# Designing a minibinder against a Nudix hydrolase

This site, on a Nudix hydrolase domain-containing protein from Bacilli, posed a problem of mixed chemistry. Aromatic rings lay among acidic and basic side chains, so a binder had to cover nonpolar surface without stranding charges away from water.

Target sequence: MNYTKNNGYAFLDFLVVHEDEMNDYPPLAGSFAVLICSGKYLICYNIWREQWELPAGQREEHETPKQCAIRELYEETGQTINDLAFRGLLKVKNISSGLVKFNPVYAAHIEKLQPFRKNDETSGIKLWDLYETIGWIDEIDCKLLNYVK

Starting binder, 91 residues: QESVEDEYNREKELKRLLRRFQKVEKSGNGDEQLERLKEQLQEAVDEFAREHGGSPANREFVEILREIIEQSKNFEELLKAIKALYAQMRY

Predicted structure:
Amino acid sequence: MNYTKNNGYAFLDFLVVHEDEMNDYPPLAGSFAVLICSGKYLICYNIWREQWELPAGQREEHETPKQCAIRELYEETGQTINDLAFRGLLKVKNISSGLVKFNPVYAAHIEKLQPFRKNDETSGIKLWDLYETIGWIDEIDCKLLNYVK
Amino acid sequence: QESVEDEYNREKELKRLLRRFQKVEKSGNGDEQLERLKEQLQEAVDEFAREHGGSPANREFVEILREIIEQSKNFEELLKAIKALYAQMRY
Repeated sequence: MNYTKNNGYAFLDFLVVHEDEMNDYPPLAGSFAVLICSGKYLICYNIWREQWELPAGQREEHETPKQCAIRELYEETGQTINDLAFRGLLKVKNISSGLVKFNPVYAAHIEKLQPFRKNDETSGIKLWDLYETIGWIDEIDCKLLNYVK
Repeated sequence: QESVEDEYNREKELKRLLRRFQKVEKSGNGDEQLERLKEQLQEAVDEFAREHGGSPANREFVEILREIIEQSKNFEELLKAIKALYAQMRY
């Protein structure tokens, strides 16, 4: 954590619940996608936040949390995947307002990465082992990765 | 309560604003273009307010953006403030 970046949220917990219990945890916010390849985690570099982070984003109209995770993964990294497994809810608090949100977290194990897809938000992808020096990484994402195997 | 659509629309707006900075940044004369950039950003924010300003959270967002645009003294300061707001839109 010697190079983590905080963007105004505190990590509260990671809740292991069944996917059909998700709506018991309002408000549900954006979805996270965790790809694991050879024991390492896929991260992407966001050019506007200037940090390494997990693929994630807000749901579009009529989108399920799973569909959101799959779409954001593709848009930000170029990884195409047919399905992800629900792993639980990331519980965070906005430090300024005190508001709490729950972020659905999805994961899959893959054998190899597909090529990075050029896009307007991220500049590259990497497989990270949680230990090597990579520069700035989102503090919440760093903590979240300790719970997702 | 705020809807999922409101958060998505605010994030989308910030991305739209940031893309305009990308164009100016490539030209290498951001401070010379500052007032024109501010006018363009104000127009975009006004459009967002007309489309989405019915929500209290979206009105607050508009007020924050207008203050940032008005108070920023140079290109770097303006870009940094917009980036800071965008950075919070991930969760």

Computation, not experiment, underlies every structure and every effect on binding described here.

The binder initially met the target through helix 1, helix 4 and its C-terminal tail. Each variant was made from, and compared with, the working design, meaning the best so far. Only improvements were carried forward.

## E7→D and K83→R

Predicted engagement of the target persisted essentially unchanged. In helix 1, the shorter D7 exchanged a salt bridge to target K101 for packing against target Q58. In helix 4, R83 preserved lysine's contacts with target W48 and E50, as suited another long cation.

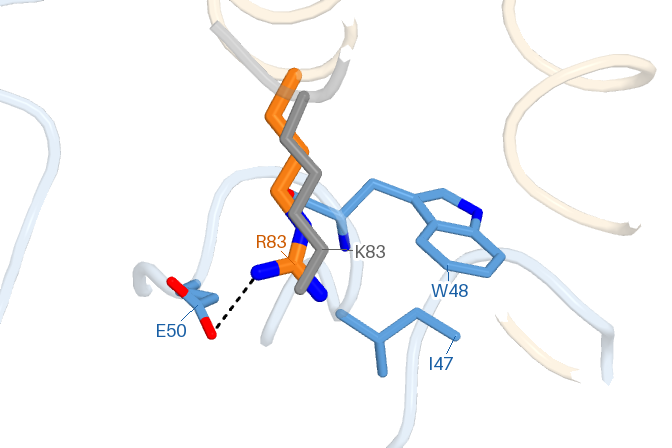
K83→R beside target I47, W48 and E50, with the old side chain gray, the new one orange and target residues blue. Each close-up shows one of several predicted models, with close polar atoms joined by dashes; some don't hold up in repeat predictions, and the text doesn't count them.

## E11→F and Y86→W

Our model estimated that this pair left binding about the same, although the pose shifted. W86 in helix 4 lay against target W48 and R49 as tyrosine had, suggesting that either ring could serve. Position 11 in helix 1 only grazed the target before and after.

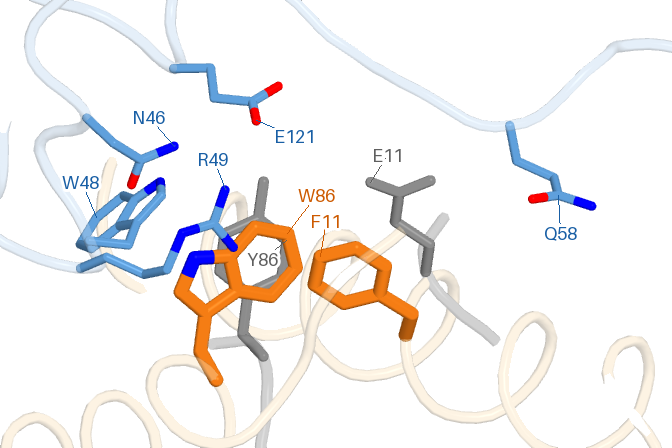
Y86→W and E11→F with target N46, W48, R49, Q58 and E121.

## K83→H and R90→H

Predicted affinity fell sharply, and the binder could not be placed reliably. Binder K83 had paired with target E50, and the tail's R90 with target E53, D138 and D141. Histidine, shorter and mostly neutral, probably replaced such salt bridges poorly.

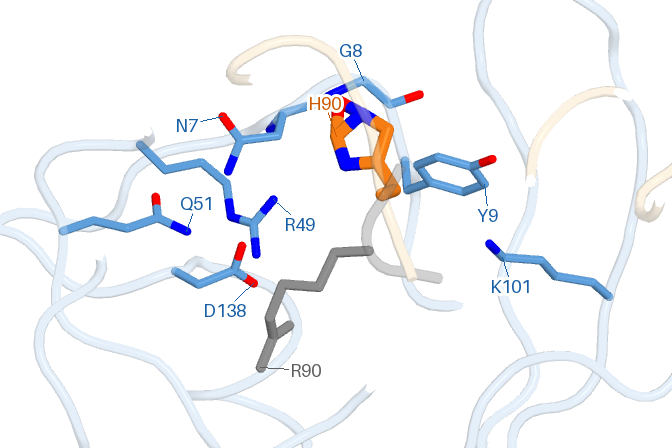
R90→H with target Y9, R49, K101 and D138.

## Q22→W and K83→I

Modelled engagement held roughly steady. Both new side chains still rested on target W48, and binder Y86 gained a hydrogen bond to target N46. Isoleucine gave up the salt bridge to target E50, which therefore seemed dispensable in this combination.

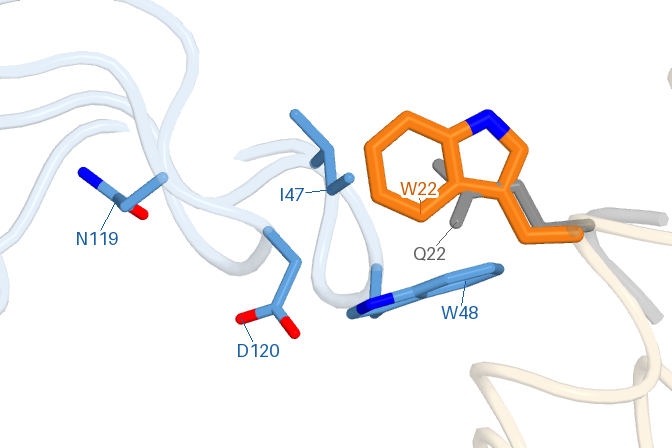
Q22→W with target I47, W48, N119 and D120.

## Y8→S and L18→S

Our model estimated that these helix 1 substitutions greatly diminished binding. Y8 had covered target Q58 and E60 and hydrogen-bonded to the latter, whereas S8 bonded only to the backbone of target R59. S18 still met target W48. Lost side-chain bulk at either position may have been responsible.

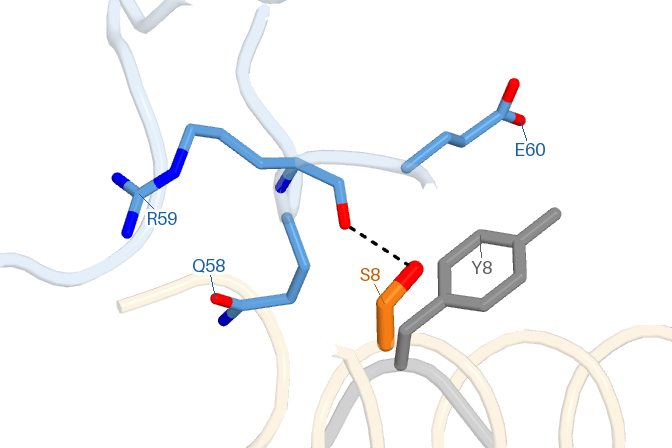
Y8→S with target Q58, R59 and E60.

## R19→M and A87→M

Computed affinity decreased relative to the working design. M19 in helix 1 made closer contact with target D120, while M87 in helix 4 kept alanine's contact with target R49 but lost target N7. Extra bulk at 87 or the missing charge at 19 could have mattered.

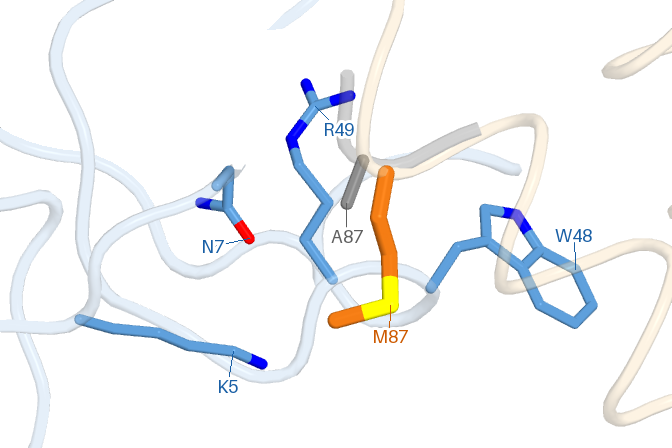
A87→M with target K5, N7, W48 and R49.

## A87→S and R90→S

Predicted engagement waned, and the pose moved. S87 merely brushed the target. S90 found target Y9 and K101 but surrendered arginine's salt bridges, while binder Y91 left target Y9 and I140. A loosened tail was a plausible cause.

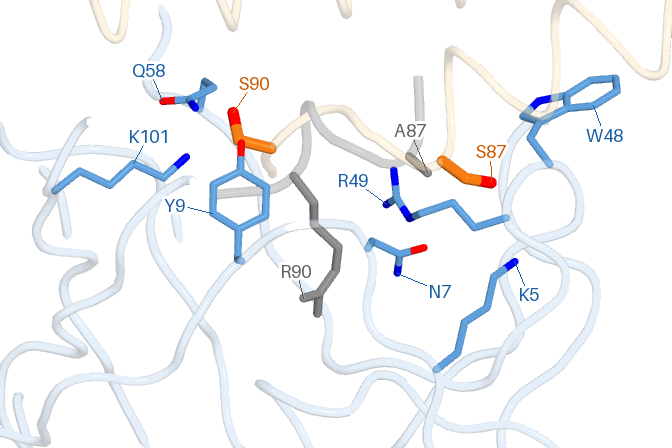
R90→S and A87→S with target N7, Y9, R49 and K101.

## R90→K and Y91→W

Our model estimated that these tail substitutions boosted binding, and the variant became the working design. K90 kept the salt bridge to target D141 and lay against target D138. W91 contacted target Q58, whereas tyrosine had packed among target Y9, F32 and I140. These sparser tail contacts did not explain the gain, though new packing by binder E2 on target S97, and binder V4 on target P27 and A29, may have contributed.

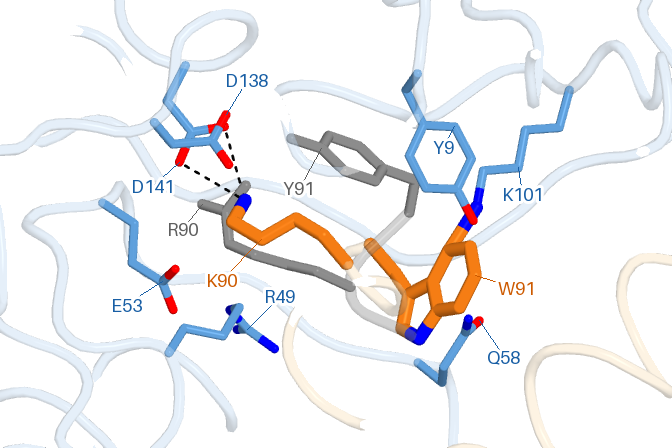
Y91→W and R90→K with target Y9, E53, Q58, D138 and D141.

## R19→N and Y86→Q

Expected affinity dropped steeply, and no dependable pose emerged. In the working design, binder R19 had formed salt bridges with target D120 and E121, and binder Y86 had leaned on target W48 and R49. The amides supplied neither a charge nor a ring, and either loss could have been costly.

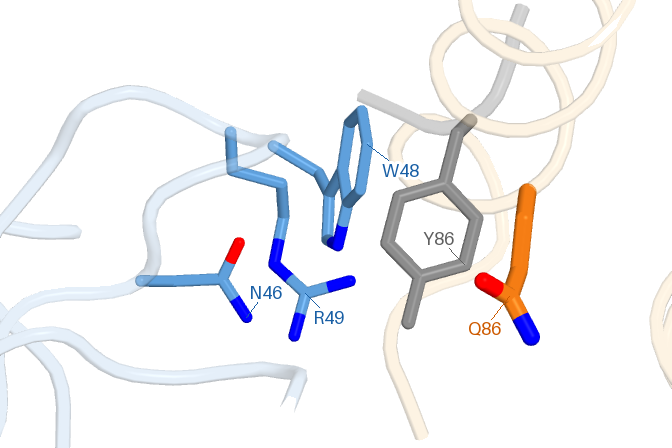
Y86→Q with target N46, W48 and R49.

## E2→A and E11→Y

Modelled engagement weakened greatly. Near the binder's N terminus, A2 lost glutamate's contact with target S97, while Y11 hardly reached the target. These modest local changes did not account for so large a fall, although binder R19 also lost contact with target W48 and its salt bridge to target E121.

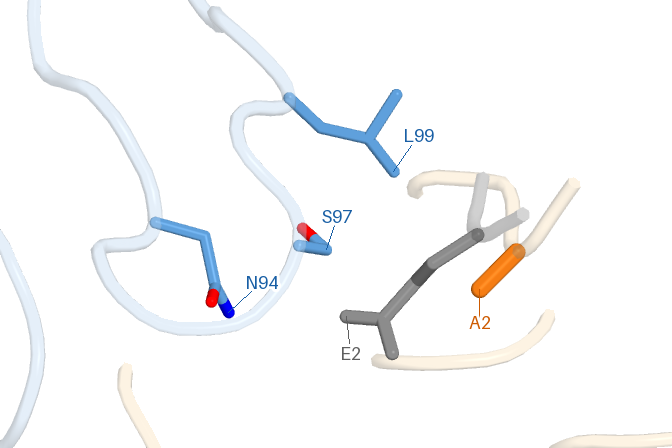
E2→A with target N94, S97 and L99.

## V4→P and E7→D

Our model estimated that this pair strengthened binding, and both substitutions joined the working design. P4 relinquished valine's packing on target P27, A29 and K101. D7 settled against target Q58, abandoning glutamate's bonds to target Y9, N94 and K101.

The pose shifted, and binder Y8 gained packing on target R59 and a hydrogen bond to target E60. Proline is often accommodated at the start of a helix and may have favored this seating. E7→D had appeared earlier in a neutral pair, but on a different background, so neither substitution could take sole credit.

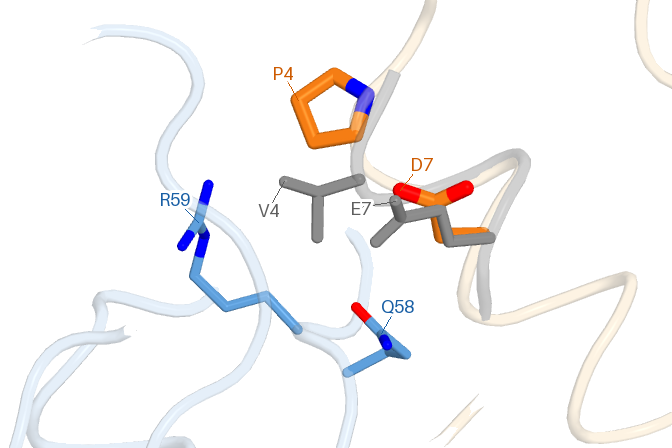
E7→D and V4→P with target Q58 and R59, the old binder laid onto the new pose.

## E2→P and K83→R

Predicted affinity roughly matched the working design. Binder position 2 had no persistent target contact with either residue. R83 retained the salt bridge to target E50 but slipped off target W48, apparently at little cost.

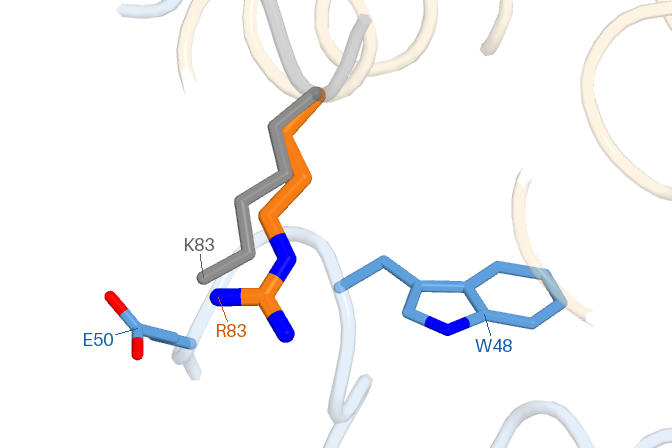
K83→R with target W48 and E50.

## E5→D and E11→K

Computed engagement declined severely. Binder E11 had sat near the acidic target residues E72 and E121, yet K11 formed no salt bridge with them and largely lost target Q58. D5 stopped packing against target E61 while remaining near its like charge. Lost packing, including that of binder K15 on target E121, may have outweighed any relief of repulsion.

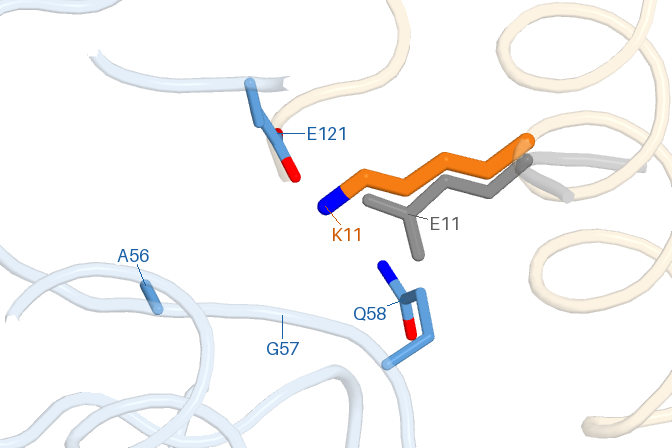
E11→K with target A56, G57, Q58 and E121.

## E11→Y and K90→E

Our model estimated much weaker binding and yielded no trustworthy pose. In the working design, binder K90 had paired with target E53 and D141 and donated a hydrogen bond to the backbone of target L54. Glutamate would probably be repelled there, although E11→Y had already featured in another large loss.

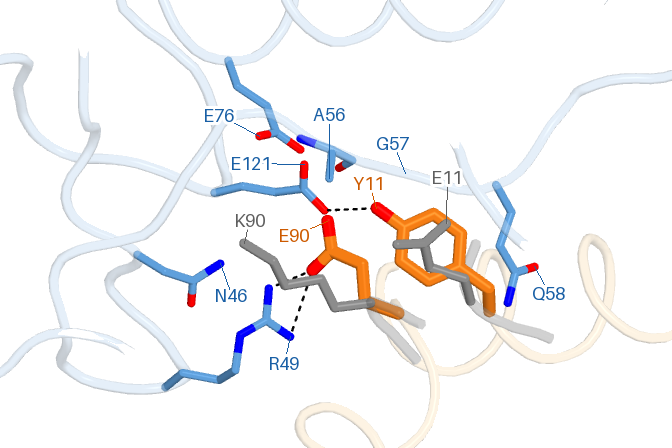
K90→E and E11→Y with target R49, A56, Q58, E76 and E121.

## Y86→Q and A87→S

Predicted affinity fell far below the working design, with the binder's placement uncertain. Binder Y86 had hydrogen-bonded to target N46 and E121 while covering target W48 and R49, and binder A87 had fitted against target N7 and R49. Both variants containing Q86 fared badly, suggesting a need for the ring without isolating it.

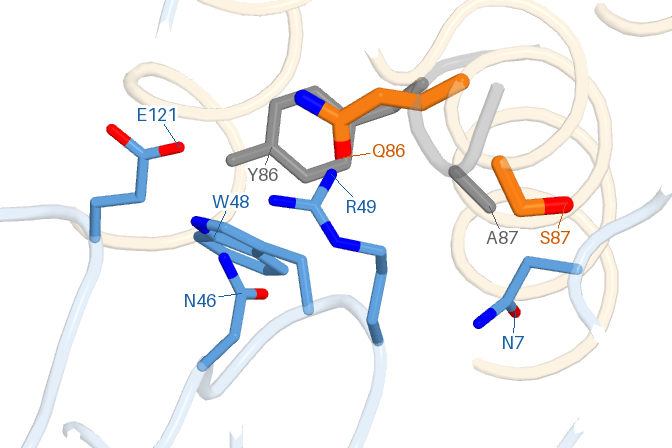
Y86→Q and A87→S with target N7, N46, W48, R49 and E121.

## A87→E and W91→V

Modelled engagement waned sharply, despite a new salt bridge from E87 to target K5. Binder W91 had spread across target N7, Y9, F32, V92, D138 and I140. Valine kept target F32 but otherwise packed on target G30, A56 and G57, and was probably too small to replace the indole.

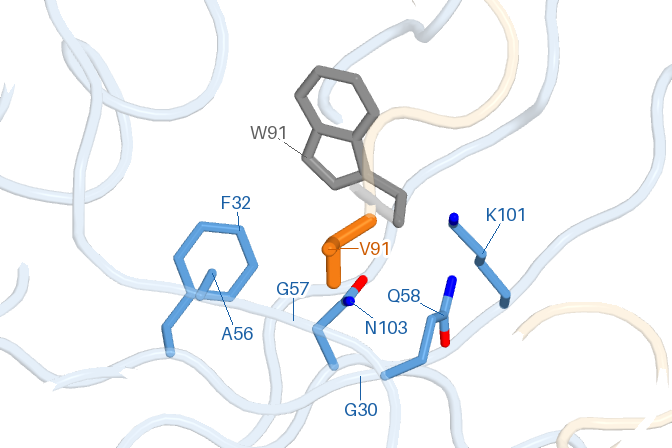
W91→V with target G30, F32, A56, G57 and K101.

## D7→S and A87→Q

Our model estimated that these substitutions diminished binding. S7 preserved the contact with target Q58. Q87 gained a hydrogen bond to the backbone of target W48 but lost packing on target N7, as every other replacement for this alanine had.

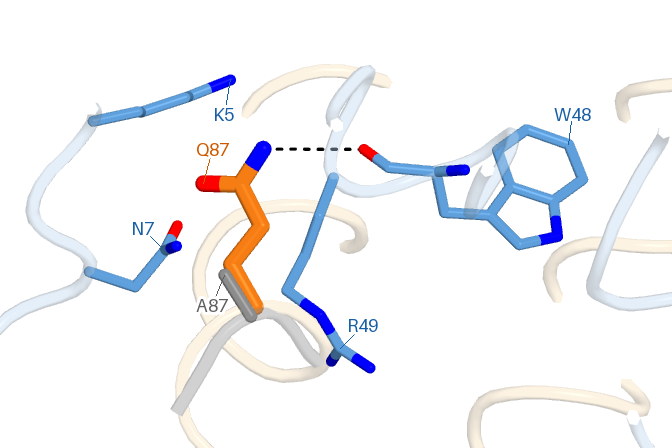
A87→Q with target K5, N7, W48 and R49.

## The final design

The best design overall carried V4→P, E7→D, R90→K and Y91→W. It was predicted to bind better than the starting binder, and its interface was modelled with confidence.

Final sequence: QESPEDDYNREKELKRLLRRFQKVEKSGNGDEQLERLKEQLQEAVDEFAREHGGSPANREFVEILREIIEQSKNFEELLKAIKALYAQMKW

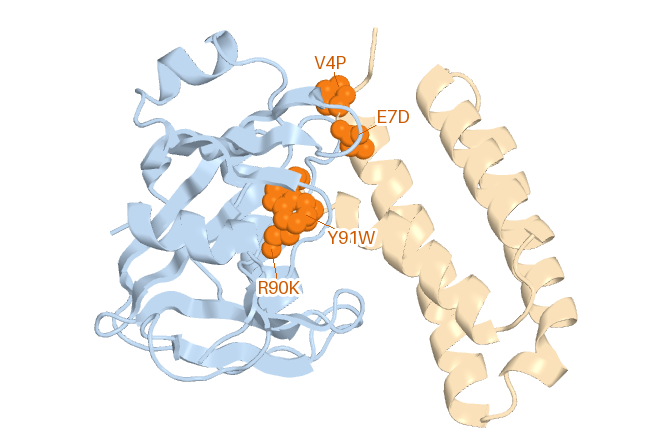
The final complex, with the target pale blue, the binder pale orange and side chains that differ from the start as orange spheres.

## What this target wants from a binder

Because substitutions came in pairs, preferences at single positions remained inferences. In the binder's tail, the predictions favored a long cation at 90, facing target E53 and D141, and a large aromatic at 91, against target Y9, F32 and I140. On helix 4 they favored a ring at 86, over target W48 and R49, and alanine at 87. Position 83 tolerated arginine or isoleucine.

On helix 1, the predictions favored P4 together with D7, and retaining Y8 along target Q58 to E60 and L18 against target W48. They disfavored variants with serine at binder positions 8 and 18, tyrosine or lysine at 11, a neutral residue at 19, glutamine at 86, larger residues at 87, valine at 91, or a neutral or acidic side chain at 90.